Shaping a minibinder against a DUF995 protein

A tyrosine sits at the heart of this binding site, on a strand that leads into an alanine and a run of glycines. Around it lie other aromatic rings, two arginines, a methionine and a leucine. The target is a DUF995 domain-containing protein from the Rhizobium/Agrobacterium group, and the binder is a helical miniprotein of 76 residues. Every structure and every verdict on binding here is computed, not measured.

Target sequence: MNKAIILLALVFAGSPASAAEERAATKAEIEKIAVGKTVNGRMTYGKDGSYAYAGGGKGKYTISAGKICVKFTGGGSRCDRIVTDGKTYTLINQKGERYPYGR

Starting binder: MHLTEEQIQELVREELGKAAGESFLQVLRRFRRVIRRLRMSEASARRFLREALRHFSPLSDYEARQVINNVLREAQ

The predicted pose of the binder on its target:
């Protein structure tokens, strides 16, 4: 009963909701999610181009097709890819780690 | 108080479980209270916060340092 066969069946059962191909989100899609909003309860994107992480960390952001970047006030930056399957949005950081994006 | 890495991992797991459904700022306030209650050394508190913040996305090294510094300043 505890054999790998059961785990294989569970893997196949978990995929029916993802019919659409994953693609880069458009600039407009990212803007709708982010501009003037606080995403995931932590990342605030001001309409003036300001960025703040709750509890600390400030900078300025830019949005392009499939990407959102922050240049921090104290130096350094990060850029994250934003992808979608048409239903949900996912942030992929520079290490390739995936996080839900949006609320 | 000095905490071993194992104690930090266990504490993080315990506190995040209690914080289910809380906002991020409420979670940070909870961490501040734990640091005070246990009288953590600064070194242990930084390790605790770094490990706890790994569970929140996305978080660059710069952002993590700023959050940690602010929590510790307020825990004084």
């Amino acid at each position: 009963m505890n054999k790998a066969i059961i785990l294989l069946a569970l893997v196949f059962a978990g995929s029916p909701a993802s019919a659409a191909e994953e693609r880069a989100a458009t600039k407009a899609e990212i803007e709708k999610i982010a501009v003037g909003k606080t995403v995931n309860g932590r990342m605030t994107y001001g309409k003036d181009g300001s960025y703040a992480y709750a509890g600390g960390g400030k900078g300025k952001y830019t949005i392009s097709a499939g990407k959102i970047c922050v240049k921090f006030t104290g130096g350094g930056s990060r850029c994250d890819r934003i992808v979608t399957d048409g239903k949900t949005y996912t942030l992929i950081n520079q290490k390739g780690e995936r996080y839900p994006y949006g609320r | 108080m000095h905490l071993t890495e194992e104690q930090i991992q266990e504490l993080v797991r315990e506190e995040l479980g209690k914080a289910a459904g809380e906002s991020f700022l409420q979670v940070l306030r909870r961490f501040r209270r734990v640091i005070r209650r246990l009288r953590m050394s600064e070194a242990s508190a930084r390790r605790f916060l770094r490990e706890a913040l790994r569970h929140f996305s996305p978080l660059s090294d710069y952002e993590a340092r700023q959050v940690i510094n602010n929590v510790l300043r307020e825990a004084q």

That tyrosine is the target's Y53, and three parts of the binder gather around it. Helix 2 brings F24 and L25 against target A54. A loop carrying S57, P58, L59 and S60 runs from target R42 across to F72. Helix 4 sets Y62 and E63 beside target F72, and lays Q66, V67 and N70 along the target's glycines, G55 to G57.

What happens when the binder's loop serine loses its side chain in S57G? The replacement is predicted to be advantageous, and this design becomes the current lead. The serine rests against target Y99 while its backbone hydrogen bonds to target R42. Glycine gives up the Y99 contact and keeps the bond. Its small size and backbone freedom may let the loop settle more comfortably.

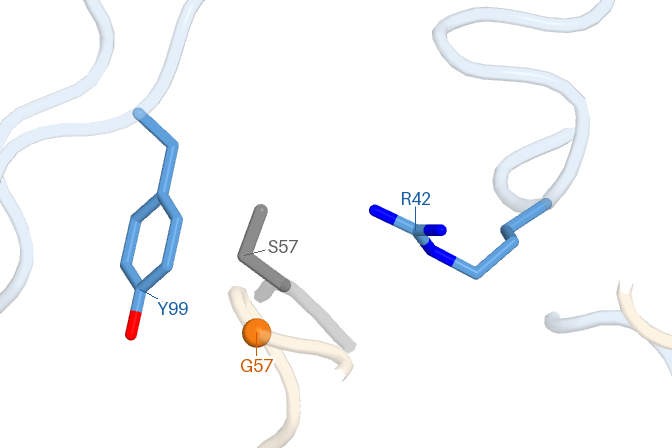
S57G, with the old side chain in gray, the new residue in orange, and target R42 and Y99 in blue. Dashes in these pictures mark polar contacts in a single prediction; only those that persist from model to model count as bonds in the text.

How does a lysine fare in helix 2, as L28K? It is inferior by the score. The leucine only grazes target A54 and G55, yet with lysine the model cannot place the binder reliably. So light a contact explains little, and the leucine may matter more to the binder's own packing.

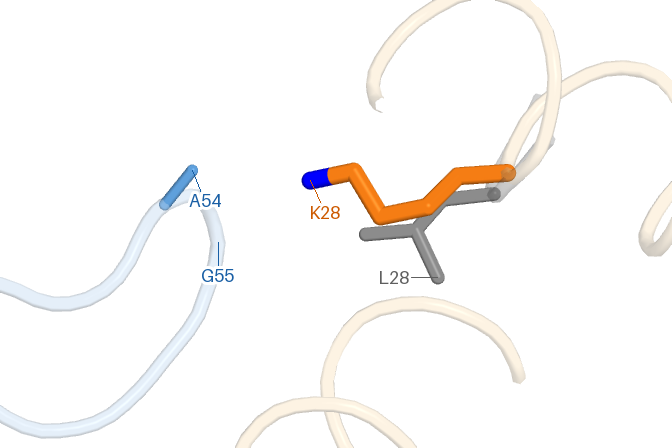
L28K beside target A54 and G55.

What does G57T do to the binder's loop? This design is predicted to bind much more weakly. The glycine's backbone bonds to target R42, whereas the threonine version has no dependable bound arrangement. Threonine branches right next to the backbone, which probably asks for room that the loop lacks here.

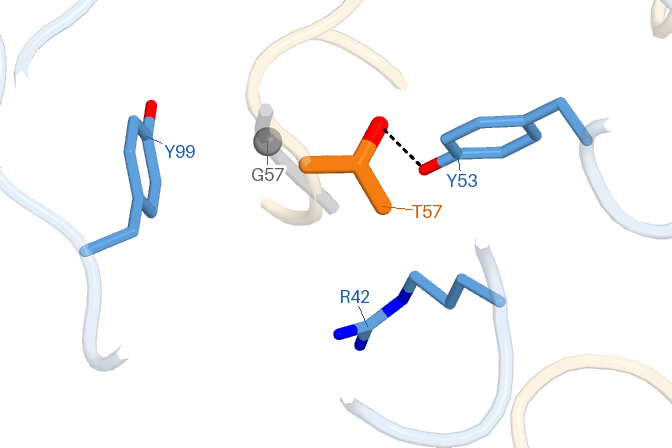
G57T with target R42, Y53 and Y99.

And if helix 4 trades a charge for a hydrocarbon, with E63I? The design is far less likely to bind, by the model. The glutamate forms a salt bridge with target R78, hydrogen bonds to Y51, and lies against the rings of Y51, Y53 and F72. Isoleucine can supply neither polar interaction, a likely reason that its complex is left uncertain.

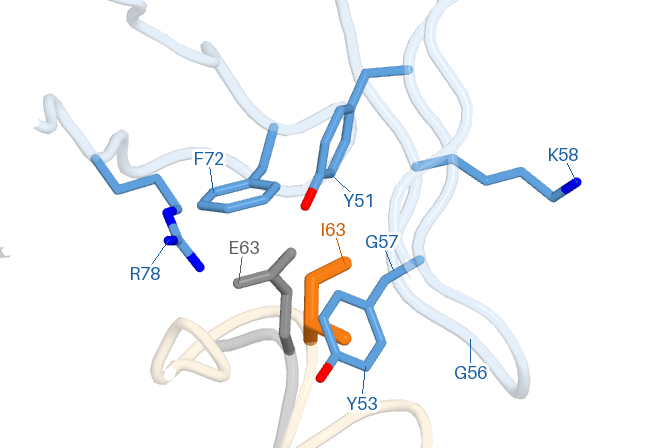
E63I laid onto the earlier design's pose, among target Y51, Y53, F72 and R78.

How does leucine do in the same place, as E63L? It is predicted to be severely damaging, and no trustworthy pose emerges. Leucine suits a helix better than isoleucine does, so the trouble more likely lies in leaving target R78 and Y51 without their carboxylate partner.

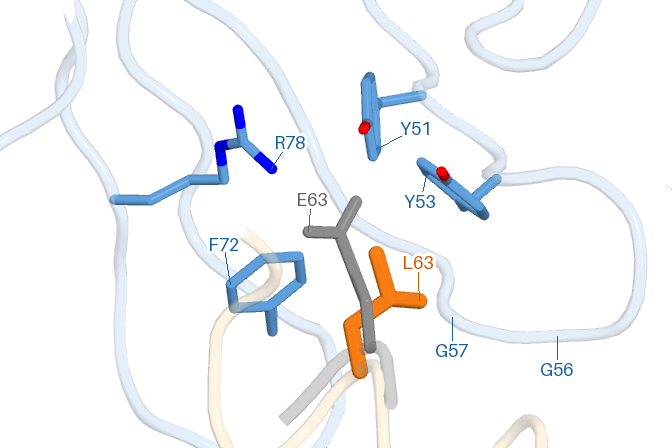
E63L superimposed on the earlier design's pose, with target Y51, Y53, F72 and R78.

What comes of putting an acid in helix 2 with F24D? The result is far inferior by the score. The phenylalanine ring lies against target R42, Y53 and A54. Aspartate could in principle pair with the arginine, but the model finds no convincing way to dock this design. The patch seems to prefer a broad nonpolar surface.

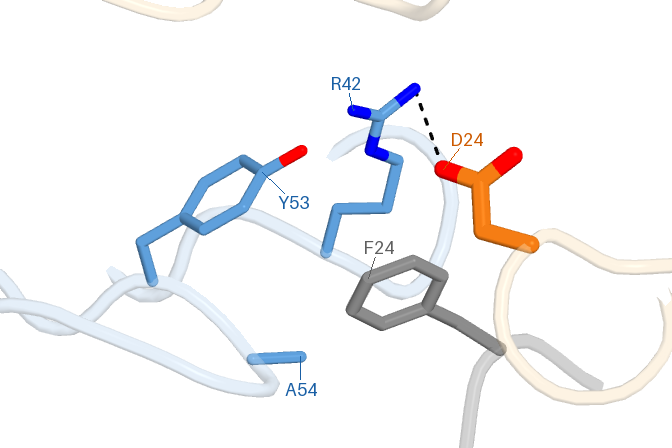
F24D near target R42, Y53 and A54.

What about an aspartate one turn along, in L28D? Predicted binding is much weaker. The leucine's faint touch on target A54 and G55 gives way to an unresolved complex. Aspartate is short, charged and a poor helix former, so it may unsettle helix 2, though the contacts cannot confirm that.

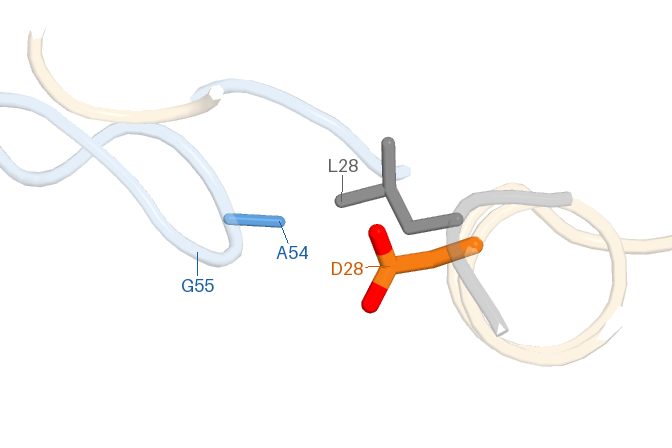
L28D next to target A54 and G55.

How does the binder's loop respond to P58T? It makes the design less likely to bind, by the model. In the current lead, the proline nestles against target M43, L91 and Y99, and its backbone bonds to Y53. Threonine keeps M43 and Y99, hydrogen bonds to R42 and Y53, and reaches R78 through its backbone. However, the L91 contact goes, as does the bond from binder G57 to target R42. The new polar contacts apparently do not repay the loss of proline's fit and rigidity.

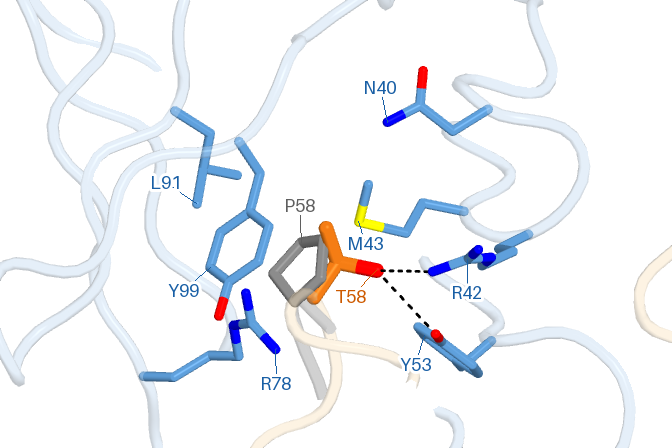
P58T surrounded by target R42, M43, Y53, R78, L91 and Y99.

Does an aromatic ring suit helix 2 in L28F? No, the replacement is predicted to be highly damaging. Where leucine brushes target A54 and G55, phenylalanine leaves the binder's placement in doubt. Both are hydrophobic, which suggests that size and shape count at this position too.

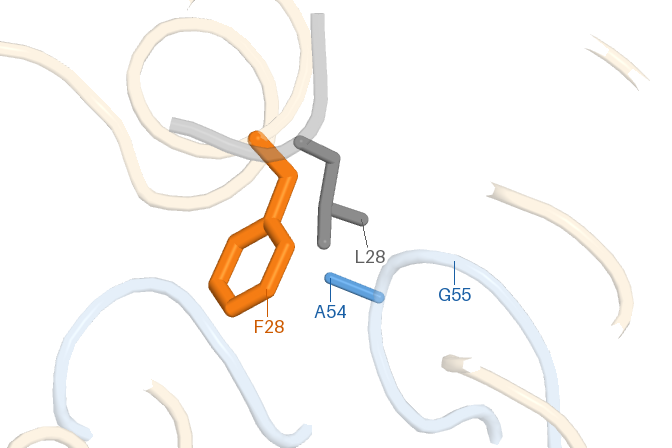
L28F alongside target A54 and G55.

What of a smaller side chain there, with L28V? This design is predicted to bind more weakly, and it has no reliable pose. Valine, like lysine, costs less than aspartate or phenylalanine. The marginal contact with target A54 and G55 does not explain that order, but leucine may simply fit the binder's own structure best.

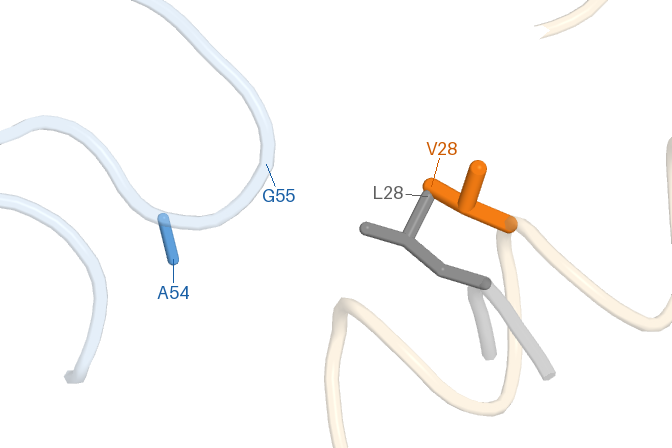
L28V with target A54 and G55.

How does valine compare with phenylalanine in F24V? By the model, binding becomes far less likely. Valine is nonpolar but probably too short to span target R42, Y53 and A54 as the ring does, and the docking becomes uncertain. Together with F24D, this points to a need for a large, flat side chain.

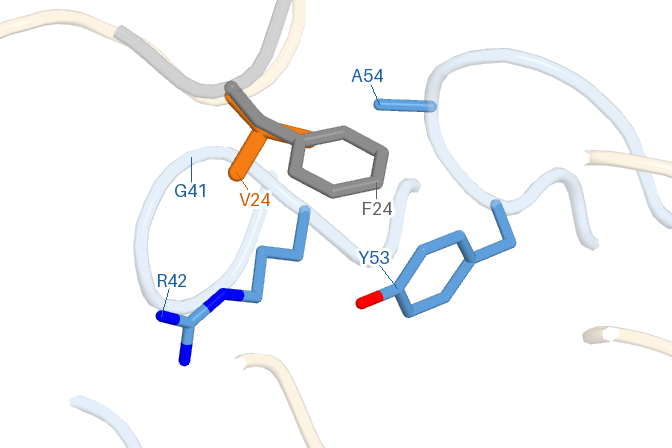
F24V facing target G41, R42, Y53 and A54.

What happens when G57W puts a tryptophan in the binder's loop? The design is greatly inferior by the score. No credible complex takes the place of the one in which glycine bonds to target R42. With glycine ahead of serine, and both threonine and tryptophan far behind, the simplest reading is that this position favors minimal bulk.

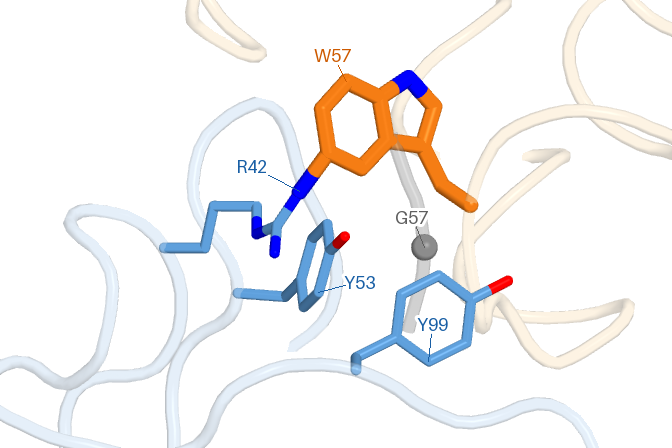
G57W amid target R42, Y53 and Y99.

What does one extra carbon in helix 4 do, in V67I? The design is predicted to bind more tightly, and S57G/V67I becomes the current lead. Valine only skims the target from Y53 to G56, while isoleucine packs against Y53, G55 and G56. Glycines leave their backbone exposed, and the longer side chain plausibly closes the gap to that flat surface.

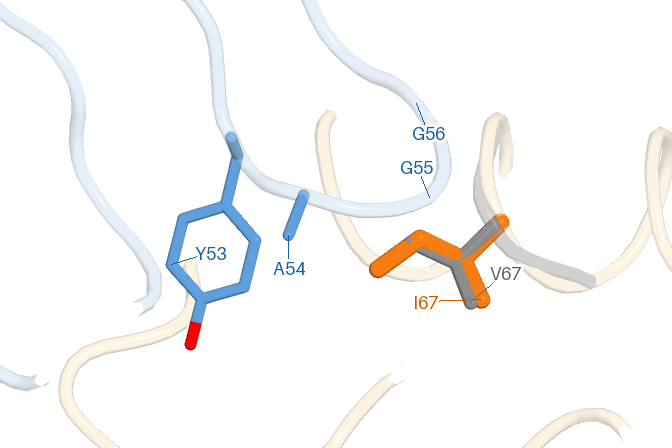
V67I against target Y53, A54, G55 and G56.

How does N70L, further along helix 4, turn out? It is predicted to be strongly damaging. The asparagine hydrogen bonds to the backbone of target G55, whereas leucine cannot and hardly reaches G55 or G56. Binder F56 gains a backbone bond to target Y53, but binder L25 loses its packing on target A54, and I67 its packing on target G55 and G56. The asparagine's bond may hold this whole edge in place.

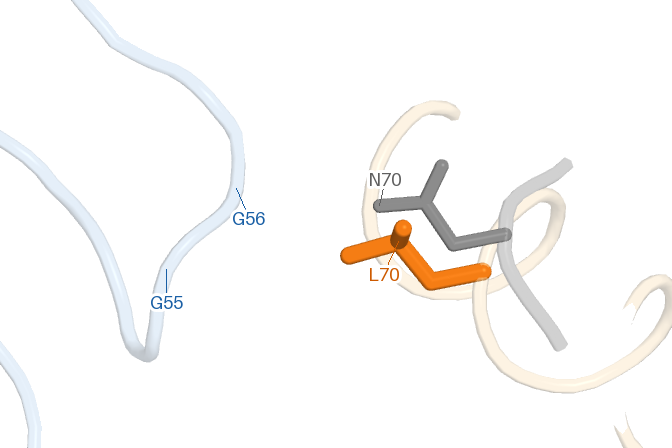
N70L beside target G55 and G56.

What follows when P58R brings a positive charge to the loop? The design is much less likely to bind, by the model. Proline's seat on target M43, L91 and Y99 gives way to no well-defined pose. A long, charged side chain is probably a poor match for that nonpolar patch, especially with target R78 nearby, and proline's restraint on the backbone is again lost.

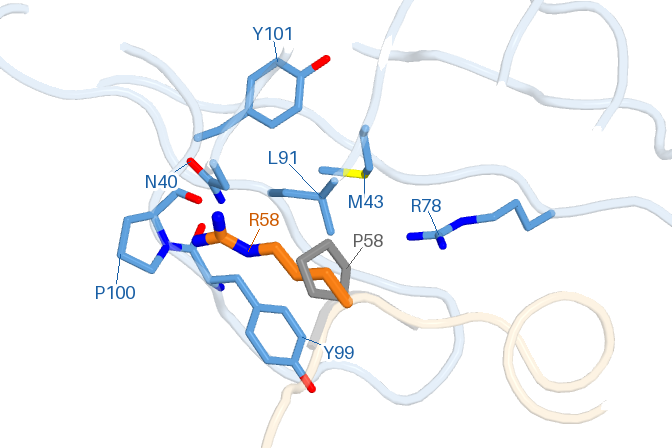
P58R laid onto the earlier design's pose, near target M43, R78, L91 and Y99.

What is the effect of removing a hydroxyl from helix 4, with Y62F? The binder is predicted to hold on far more weakly. The tyrosine lies against target F72 and G74 and hydrogen bonds to the G74 backbone. Phenylalanine touches F72 and G75 but has no such bond. Packing is also lost between binder S60 and target R78, binder E63 and target Y51, and binder I67 and target G55, so the hydroxyl seems to help align the wider interface.

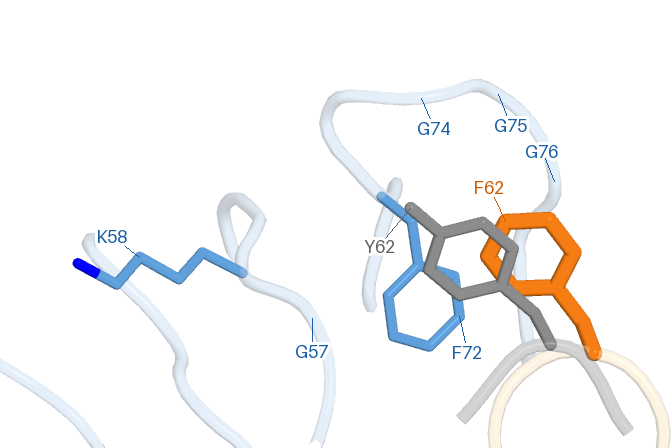
Y62F with target F72, G74 and G75.

How does a larger ring do in the binder's loop, as F56W? It comes out inferior by the score. The phenylalanine makes only glancing contact with target R42, and tryptophan packs against it properly. The contacts do not explain this outcome, a reminder that touching more of the target need not help.

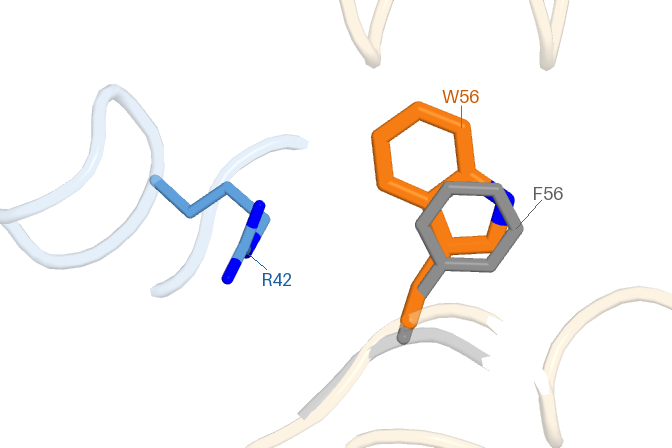
F56W next to target R42.

What if the acid in helix 4 becomes an amide, in E63Q? The replacement is predicted to be very damaging, and the binder's position is no longer well determined. Glutamine has nearly glutamate's shape and could still hydrogen bond to target Y51, but it cannot form the salt bridge with target R78. Alongside E63I and E63L, this suggests that the negative charge itself matters.

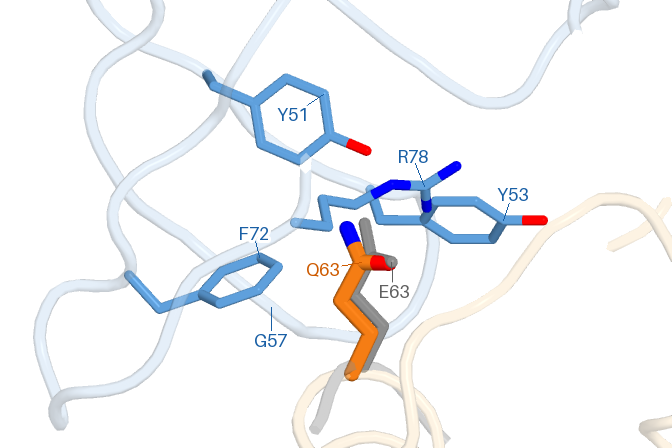
E63Q overlaid on the earlier design's pose, with target Y51, Y53, F72 and R78.

How does methionine fare in the loop, as L59M? This design is predicted to bind much more tightly and becomes the current lead. Both side chains rest on target Y53, and the only other difference is that binder E63 stops packing against target Y51, while keeping its hydrogen bond. The contacts do not account for so large a gain. Perhaps the flexible, sulfur-bearing chain fits the aromatic ring better than branched leucine does.

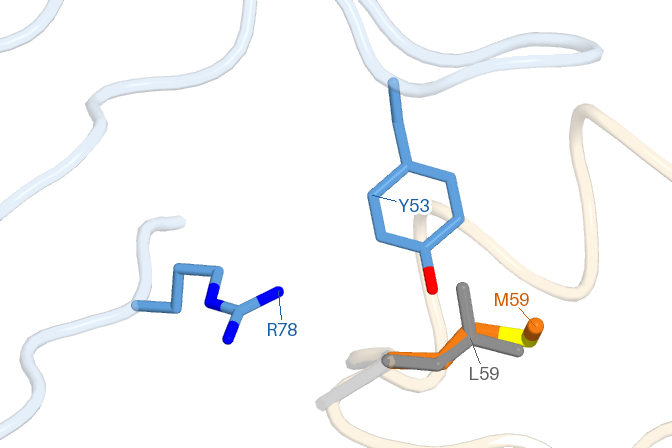
L59M near target Y53 and R78.

The best design overall is S57G/L59M/V67I. It is far superior to the starting binder by the score, and its interface is predicted with confidence.

Final binder: MHLTEEQIQELVREELGKAAGESFLQVLRRFRRVIRRLRMSEASARRFLREALRHFGPMSDYEARQIINNVLREAQ

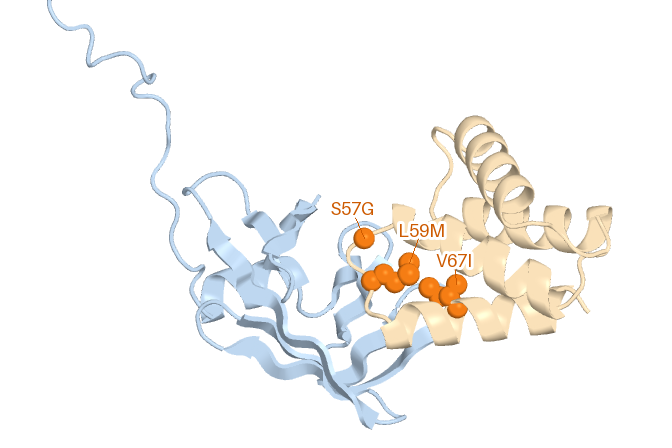
The whole final complex, with the target in pale blue, the binder in pale orange, and the side chains that differ from the start as orange spheres.

The predictions favor a binder that surrounds target Y53 with well-fitted nonpolar side chains: an aromatic ring at binder position 24, methionine at 59, and isoleucine at 67, which also reaches the target's glycines. In the binder's loop they favor glycine at 57, its backbone bonded to target R42, and proline at 58 against target M43, L91 and Y99. On helix 4 they favor specific polar groups: glutamate at 63 for target R78 and Y51, tyrosine at 62 for the backbone of target G74, and asparagine at 70 for the backbone of target G55.

By the same predictions, a binder should avoid losing any of those polar groups, adding bulk at 56 or 57, shrinking the side chain at 24, or putting a polar or charged residue at 58. Leucine is best kept at 28, where every replacement tried is predicted to weaken binding even though it scarcely meets the target.